The target is a DUF695 domain-containing protein from Variovorax sp. 770b2.

Target sequence: MYRFLKEFAPGFDKATQPERFTIVWKYQGNRGMPAIAEREHMDAMEDALETADGTGSSVTPVIVSTGNNVRQWIYYVQSRQEFVDRLKVTLQKMPGLPLEVRSERDPEWKTYEAFKASVRD

Starting antibody Fv, with heavy (HC) and light (LC) chains each numbered sequentially: VH: QVQLVQSGAEVKKPGSSVKVSCKASGGSGGLYQISWVRQAPGQGLEWMGSIIPILDFANYAQKFQGRVTITADESTSTAYMELSSLRSEDTAVYYCARLVRTGLDHWGQGTLVTVSS VL: DIQMTQSPSSVSASVGDRVTITCRASQGFSSFFNWYQQKPGKAPKLLIYAANKLQSGVPSRFSGSGSGTDFTLTISSLQPEDFATYYCQQNYGYSTFGQGTKVEIK

Modelled complex:
């Protein structure tokens, strides 16, 4: 199961958001899907992160995938450090979440473009 | 293979602090999430806290809140645990362990901290 | 505040016996429920993760079961190398270990 960003505003330049963050929540669910209570915590974390006082640098949520006992969130961001700070504020409000976080530079959005190509059929 | 190597044994006086290091070497996965677990002589395992290293963000067991500080340095693949205001009951072996799936799959060798008056 | 009640506190058993250890959690998720083996002077070793998943390199005589608040570790045919202390753990956000179960060879 997945959600992904399909369309962009006219003039959107992916190169302005070259830092790719991957947030991973591993679980042991039913047929690879999380229990309702755990999914509600995942959704609450996502909502808090995306509605944080983020009037700073640009952040674009591009992919959310859930299945095979893992949920992943993929963001492309303008400022690595400002996104780290936003995530820390979010986690201070929601302590104890079982998260792994990674970042890499991906100025060409290769991960997003490969995903988008794989789901067109 | 990932290995977690901890700093050596320490002897401390009551009221002092100790800082134990845990360096990840080998493998390609980095630190991911590191937990600190202690074990007093003849006693069970006790979780102290964990850290998400890229964020330098830690959660602590309520018992240790205010006395423990867990930090990480991604550039050296090293996590740290500092315990302050030491008491004799803090005498224990202190372990670091790495989370991969939902369990602590790799453990350091342990660091004995002895607090004696 | 999660509480973990592990029983029995010790077991004396013979080689070849089936050994069963139980753990009750006051709350938590089975996807984060784990079992560890610890031998004297050694760090703990992960045996079972997510209630019933066997860690790589662990013999198949070890198995885990349970859900919700009640979990079981079973050793189907005890071997001499299995005498150790066993711990359950709930590892969701804030973690808690059980008190331990010492398995001694009779």
């Amino acid at each position: 199961m997945y959600r992904f960003l399909k369309e962009f505003a006219p003039g959107f330049d992916k190169a302005t958001q070259p830092e790719r963050f991957t947030i991973v929540w591993k679980y042991q669910g039913n047929r690879g899907m999380p229990a309702i209570a755990e999914r509600e915590h995942m959704d609450a974390m996502e909502d808090a992160l995306e509605t944080a006082d983020g009037t700073g640098s640009s952040v674009t949520p591009v992919i959310v995938s859930t299945g095979n006992n893992v949920r992943q969130w993929i963001y492309y961001v303008q400022s690595r450090q400002e996104f780290v700070d936003r995530l820390k504020v979010t986690l201070q409000k929601m302590p104890g979440l079982p998260l792994e976080v990674r970042s890499e530079r991906d100025p060409e959005w290769k991960t997003y473009e490969a995903f988008k190509a794989s789901v067109r059929d | 293979q990932v290995q977690l190597v901890q700093s050596g044994a320490e002897v401390k006086k009551p009221g002092s602090s100790v800082k134990v290091s845990c360096k990840a070497s080998g493998g390609s996965g980095g630190l991911y999430q590191i937990s600190w677990v202690r074990q007093a002589p003849g006693q069970g395992l006790e979780w102290m806290g964990s850290i998400i290293p890229i964020l330098d963000f830690a959660n602590y067991a309520q018992k240790f809140q205010g006395r423990v500080t867990i930090t990480a340095d991604e550039s050296t693949s090293t996590a740290y645990m500092e315990l302050s205001s030491l008491r004799s009951e803090d005498t224990a072996v202190y372990y670091c362990a790495r989370l991969v799936r939902t369990g602590l799959d790799h453990w350091g060798q342990g660091t004995l901290v002895t607090v004696s008056s | 505040d999660i509480q973990m009640t592990q029983s029995p506190s010790s077991v004396s058993a013979s080689v070849g016996d089936r050994v069963t250890i139980t753990c009750r959690a006051s709350q938590g998720f089975s996807s984060f429920f784990n079992w560890y083996q610890q031998k004297p002077g050694k760090a703990p070793k992960l045996l079972i993760y997510a209630a019933n998943k066997l860690q790589s390199g662990v013999p198949s005589r070890f198995s885990g079961s349970g859900s919700g608040t009640d979990f079981t570790l079973t050793i189907s045919s005890l071997q001499p190398e299995d005498f150790a202390t066993y711990y359950c753990q709930q590892n969701y956000g804030y973690s808690t270990f059980g008190q331990g179960t010492k398995v001694e060879i009779k």

All structures and binding effects described here were predicted by computation, not measured.

The first step put serine in place of HC Leu31, a CDR-H1 residue with no consistent target contact. The design ranked far better and became the reference. The serine only grazed target Val101, but HC Ile54 and Glu74 now engaged target Arg80, the latter through a salt bridge, and HC Asn59 hydrogen-bonded to the target's Gly96 backbone. LC Phe32 and Ala50 lost contacts. Removing an unused hydrophobic side chain may have let the heavy chain settle more favorably.

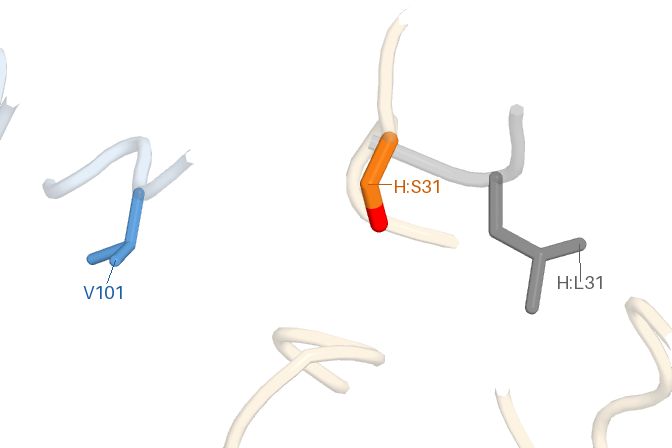
Serine (orange) in place of HC Leu31 (gray) near target Val101 (blue), with the old binder laid onto the new pose. Each close-up shows one of several predicted models, with close polar atoms joined by dashes; the text counts only contacts that most of the models share.

Next came phenylalanine in place of HC Leu55, which sat in CDR-H2 against target Val84, Leu87 and Val101. This swap ranked far worse and was dropped. The antibody could no longer be placed reliably on the target. Both side chains are hydrophobic, so the likely difficulty was fitting a broad, rigid ring where leucine had been.

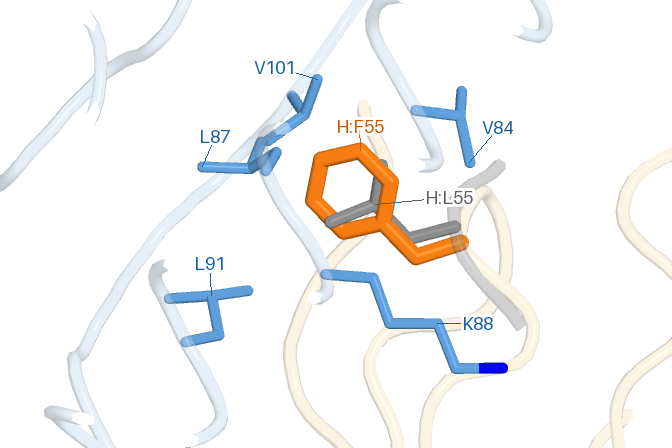
Phenylalanine in place of HC Leu55, with target Val84, Leu87, Lys88, Leu91 and Val101.

In CDR-H1, histidine was tried in place of HC Tyr32, which had no stable partner on the target. The variant ranked about the same as the reference, and tyrosine stayed. Histidine found no partner either, which probably explains the indifference.

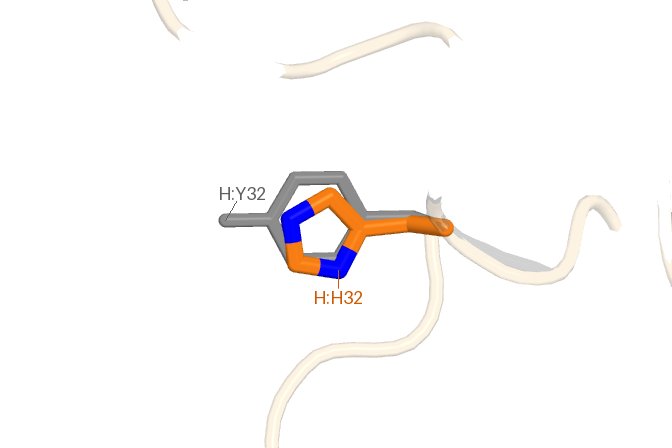
Histidine in place of HC Tyr32, with no target residue near enough to draw.

LC Tyr92, in CDR-L3, was hydrogen-bonded to target Glu38 and rested on Pro98. With leucine in its place, the design ranked worse and was set aside. Leucine only brushed target Gly96, and the pose shifted. HC Tyr32, Gln33 and Phe57 gained contacts, but hydrogen bonds to target Gly96, Lys26 and Gln28 disappeared. The tyrosine's reach and hydroxyl had probably helped to orient the antibody.

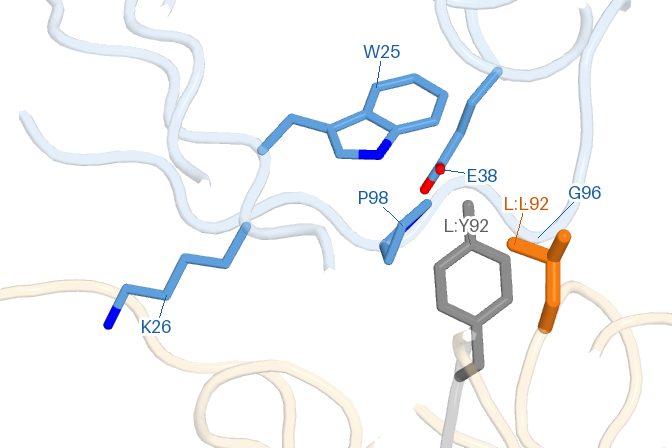
Leucine in place of LC Tyr92, with target Trp25, Lys26, Glu38, Gly96 and Pro98.

One position along, serine went in place of LC Gly93, which lay lightly against target Gly96, Leu97 and Pro98. The result ranked far worse, so glycine remained. No dependable binding mode emerged. There may be no room for a side chain so near the target loop, or CDR-L3 may need a backbone conformation that favors glycine.

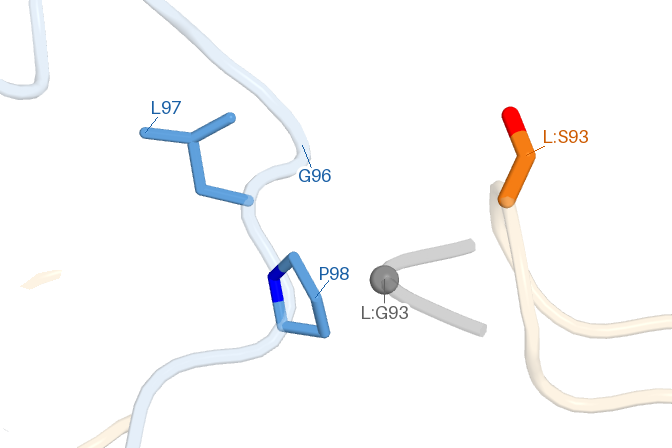
Serine in place of LC Gly93, laid onto the earlier design's pose, with target Gly96, Leu97 and Pro98.

The following step put histidine in place of HC Asn59, the CDR-H2 residue hydrogen-bonded to the backbone of target Gly96. It ranked better and was carried forward as the reference. Histidine packed against Gly96 instead. HC Tyr32 now met target Glu100, HC Phe57 reached target Lys88, and HC Gln33 bonded to the target's Leu97 backbone, while some contacts with target Lys26 and Gln28 were lost. A flat ring may suit the exposed backbone at a glycine, though the gain could also reflect the wider rearrangement.

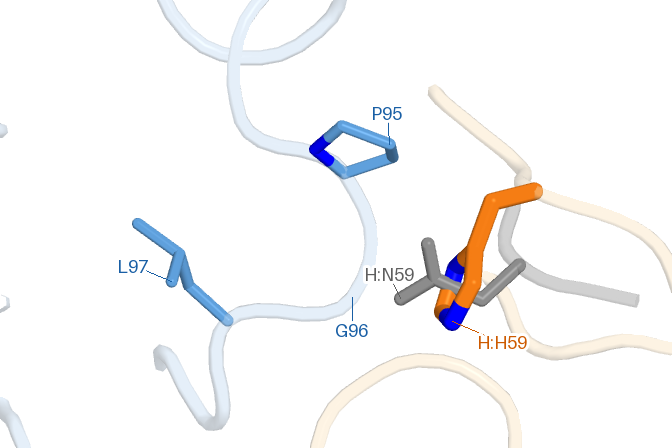
Histidine in place of HC Asn59, beside target Pro95, Gly96 and Leu97.

Valine was then tried in place of LC Tyr92, which in this reference lay against target Trp25, His41 and Pro98 and hydrogen-bonded to His41. The swap ranked far worse and was not kept. Valine made no lasting contact. LC Phe29 also lost target Ala37 and His41, and HC Thr102 lost target Tyr27, although HC Arg101 gained packing on target Lys26. As with leucine, a shorter aliphatic side chain seemed unable to substitute for the long, polar-tipped aromatic.

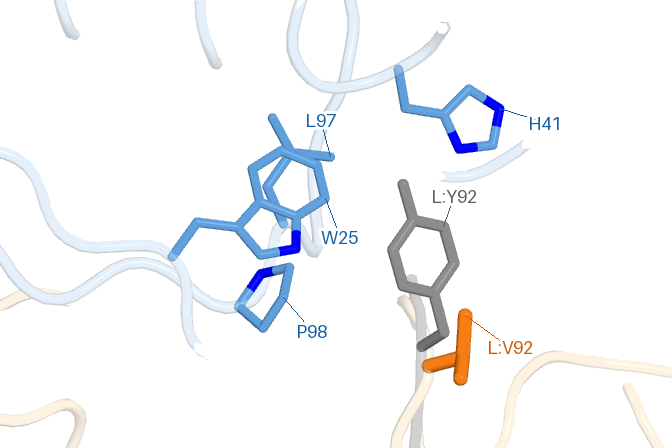
Valine in place of LC Tyr92, with target Trp25, His41, Leu97 and Pro98.

In CDR-H3, glycine went in place of HC Arg101, which only skimmed target Lys26. This design ranked better and took over as the reference. Glycine had just marginal contact with target Lys26 and Glu100, but HC Ser31 gained a main-chain hydrogen bond with the backbone of target Val101. Removing a bulky, positive side chain from beside a lysine plausibly eased crowding or repulsion and let CDR-H1 close in.

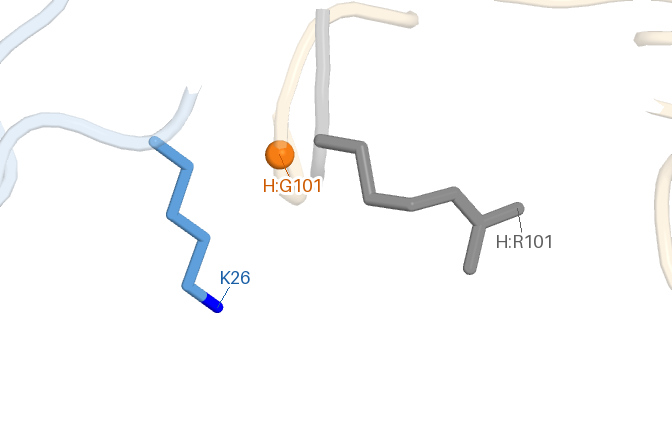
Glycine in place of HC Arg101, near target Lys26.

By now LC Gly93 was hydrogen-bonded to target Gly96, backbone to backbone. Threonine in its place ranked far worse, leaving the reference unchanged. As with serine, the modelled complex was too uncertain to read, which strengthened the inference that this position has little tolerance for a side chain.

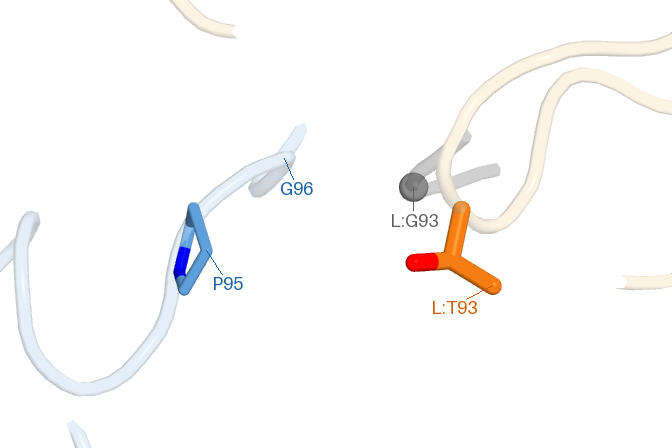
Threonine in place of LC Gly93, laid onto the earlier design's pose, with target Pro95 and Gly96.

Proline was introduced in place of LC Ser31, a CDR-L1 residue that leaned on target Gln28 and hydrogen-bonded to Glu38. The variant ranked far worse and was discarded. Proline kept only glancing contact with those residues. It has neither a hydroxyl nor a backbone NH to offer a carboxylate, which probably mattered, and its ring may also have constrained the loop.

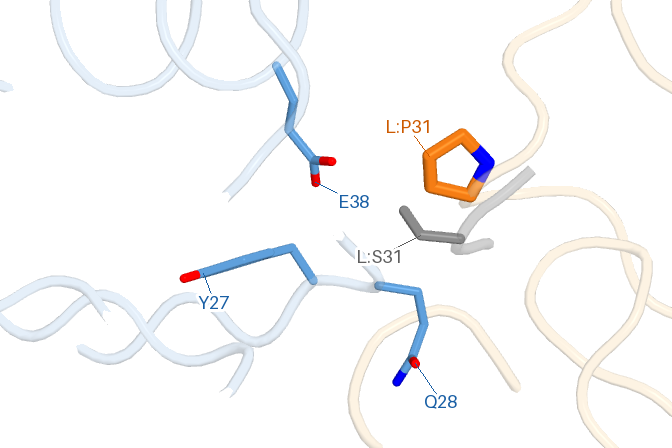
Proline in place of LC Ser31, with target Tyr27, Gln28 and Glu38.

Another step put asparagine in place of LC Ser31, at the same contact with target Gln28 and Glu38. It ranked worse, and serine was retained. Asparagine just reached Gln28 and made no bond to Glu38. Polarity alone was apparently insufficient, perhaps because the longer amide held its donor in an unsuitable position.

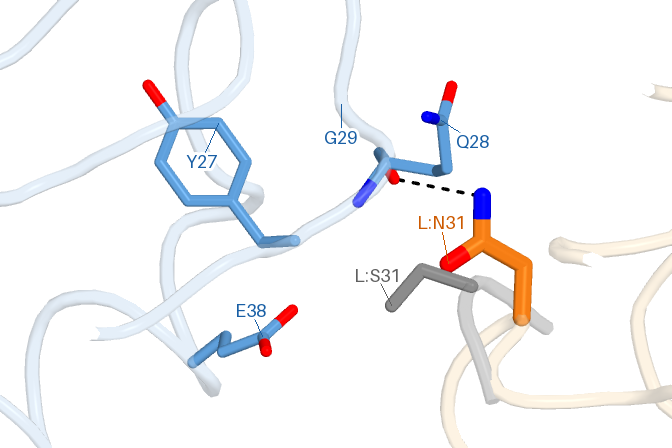
Asparagine in place of LC Ser31, with target Tyr27, Gln28, Gly29 and Glu38.

Back in CDR-H1, tryptophan went in place of HC Gln33, which hydrogen-bonded to the target backbone at Leu97 and Leu99. The design ranked worse than the reference and went no further. The indole lay against target Leu91 and Gly96, and a bond to Leu97 survived, but the one to Leu99 did not. HC His59 moved from target Gly96 to Pro95, HC Ile54 lost target Arg80, and HC Leu55 lost target Val101. The larger ring seems to have won its packing at its neighbors' expense.

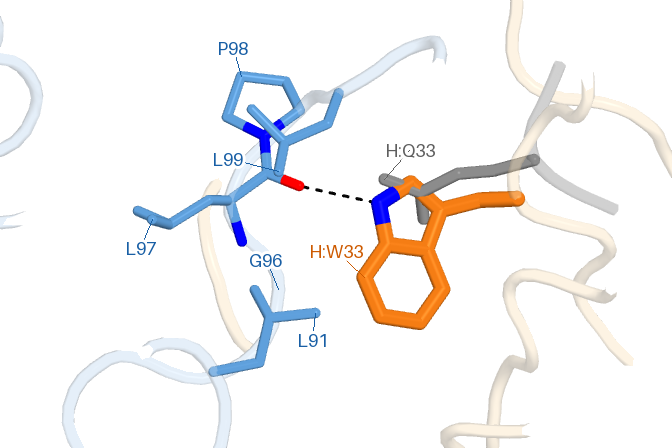
Tryptophan in place of HC Gln33, with target Leu91, Gly96, Leu97, Pro98 and Leu99.

In CDR-L3, valine was tried in place of LC Tyr94, which had only a faint contact with target Pro95. The ranking was essentially unchanged, and the reference stood. Valine had no regular contact with the target, suggesting that the tyrosine had been contributing little.

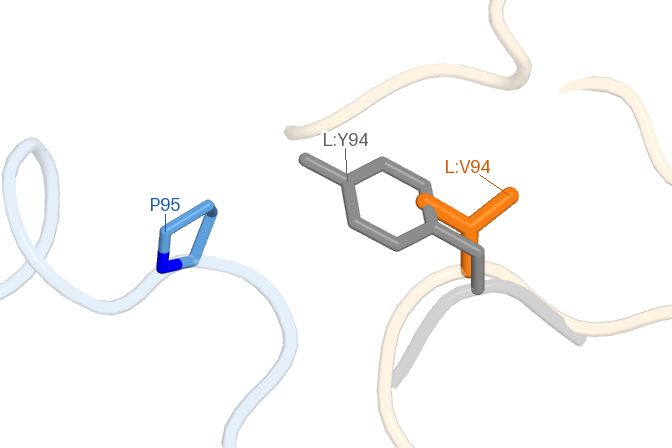
Valine in place of LC Tyr94, near target Pro95.

Leucine then went in place of LC Ser31, the partner of target Gln28 and Glu38. This swap ranked far worse and was left behind. Leucine touched target Asn69 and made a backbone hydrogen bond to Gln28, but the Glu38 bond was gone. HC Ser31 also lost its bond to target Val101, and LC Tyr92 came off target Trp25. Every replacement here gave up the Glu38 bond, making that the likeliest shared cost.

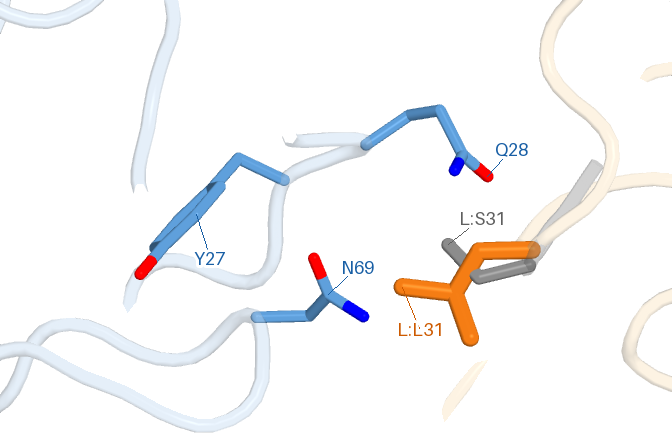
Leucine in place of LC Ser31, with target Tyr27, Gln28 and Asn69 and the old binder laid onto the new pose.

Nearby in CDR-L1, valine was put in place of LC Phe29, whose ring covered Ala37, Glu38 and His41 on a target helix. The variant ranked far worse and was not adopted. It gave no trustworthy pose to inspect, but valine was presumably too small to span that helical surface.

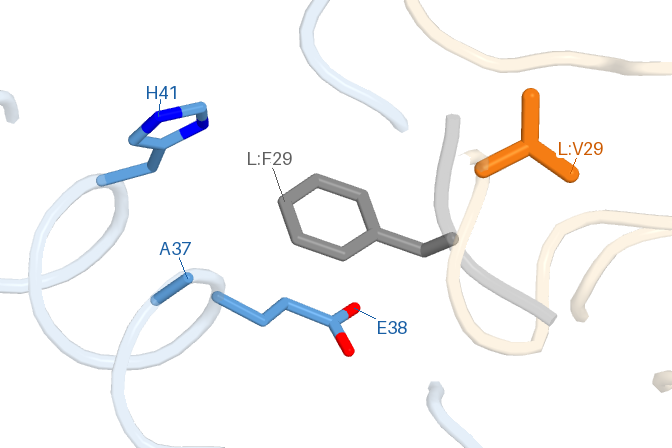
Valine in place of LC Phe29, laid onto the earlier design's pose, with target Ala37, Glu38 and His41.

The best design overall carried serine in place of HC Leu31, histidine in place of HC Asn59 and glycine in place of HC Arg101, with the light chain unchanged. It ranked far better than the start, and its interface was predicted with confidence.

Final sequence: VH: QVQLVQSGAEVKKPGSSVKVSCKASGGSGGSYQISWVRQAPGQGLEWMGSIIPILDFAHYAQKFQGRVTITADESTSTAYMELSSLRSEDTAVYYCARLVGTGLDHWGQGTLVTVSS VL: DIQMTQSPSSVSASVGDRVTITCRASQGFSSFFNWYQQKPGKAPKLLIYAANKLQSGVPSRFSGSGSGTDFTLTISSLQPEDFATYYCQQNYGYSTFGQGTKVEIK

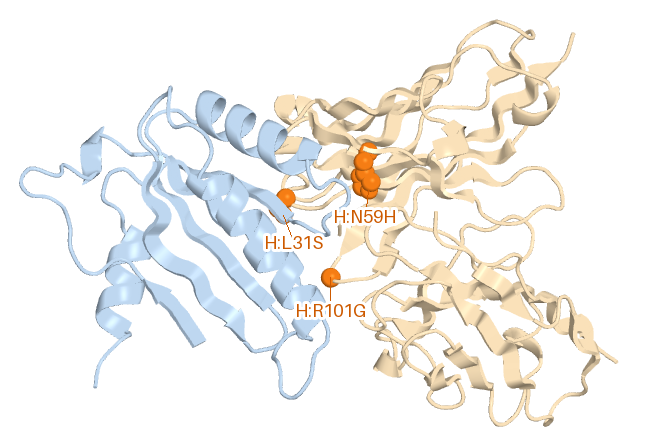
The whole final complex, with the target pale blue, the binder pale orange and the side chains that differ from the start as orange spheres.

Against this target, the predictions favored hydrophobic packing combined with hydrogen bonds to exposed backbone. HC Ile52, Ile54, Leu55 and Phe57 covered the patch around target Val84, Leu87, Leu91 and Val101, with leucine preferred to phenylalanine at HC 55, and the acidic framework residue HC Glu74 paired with target Arg80. The target backbone from Gly96 to Val101 was best served by a small residue at HC 31, glutamine's slender amide at HC 33, histidine's ring at HC 59 and glycine at LC 93. Around the target helix bearing Glu38 and His41, the preference was for an aromatic at LC 29, serine's short hydrogen-bonding side chain at LC 31 and tyrosine at LC 92.

The predictions argued against adding bulk at HC 31, 33 and 55 or LC 31 and 93, against trading the rings at LC 29 and 92 for smaller aliphatics, and against arginine at HC 101 beside target Lys26. HC 32 and LC 94 each tolerated the one swap tried. Overall, predicted binding gained from trimming heavy-chain side chains that barely engaged the target and from setting a histidine against target Gly96, with the well-fitted light-chain residues left as they were.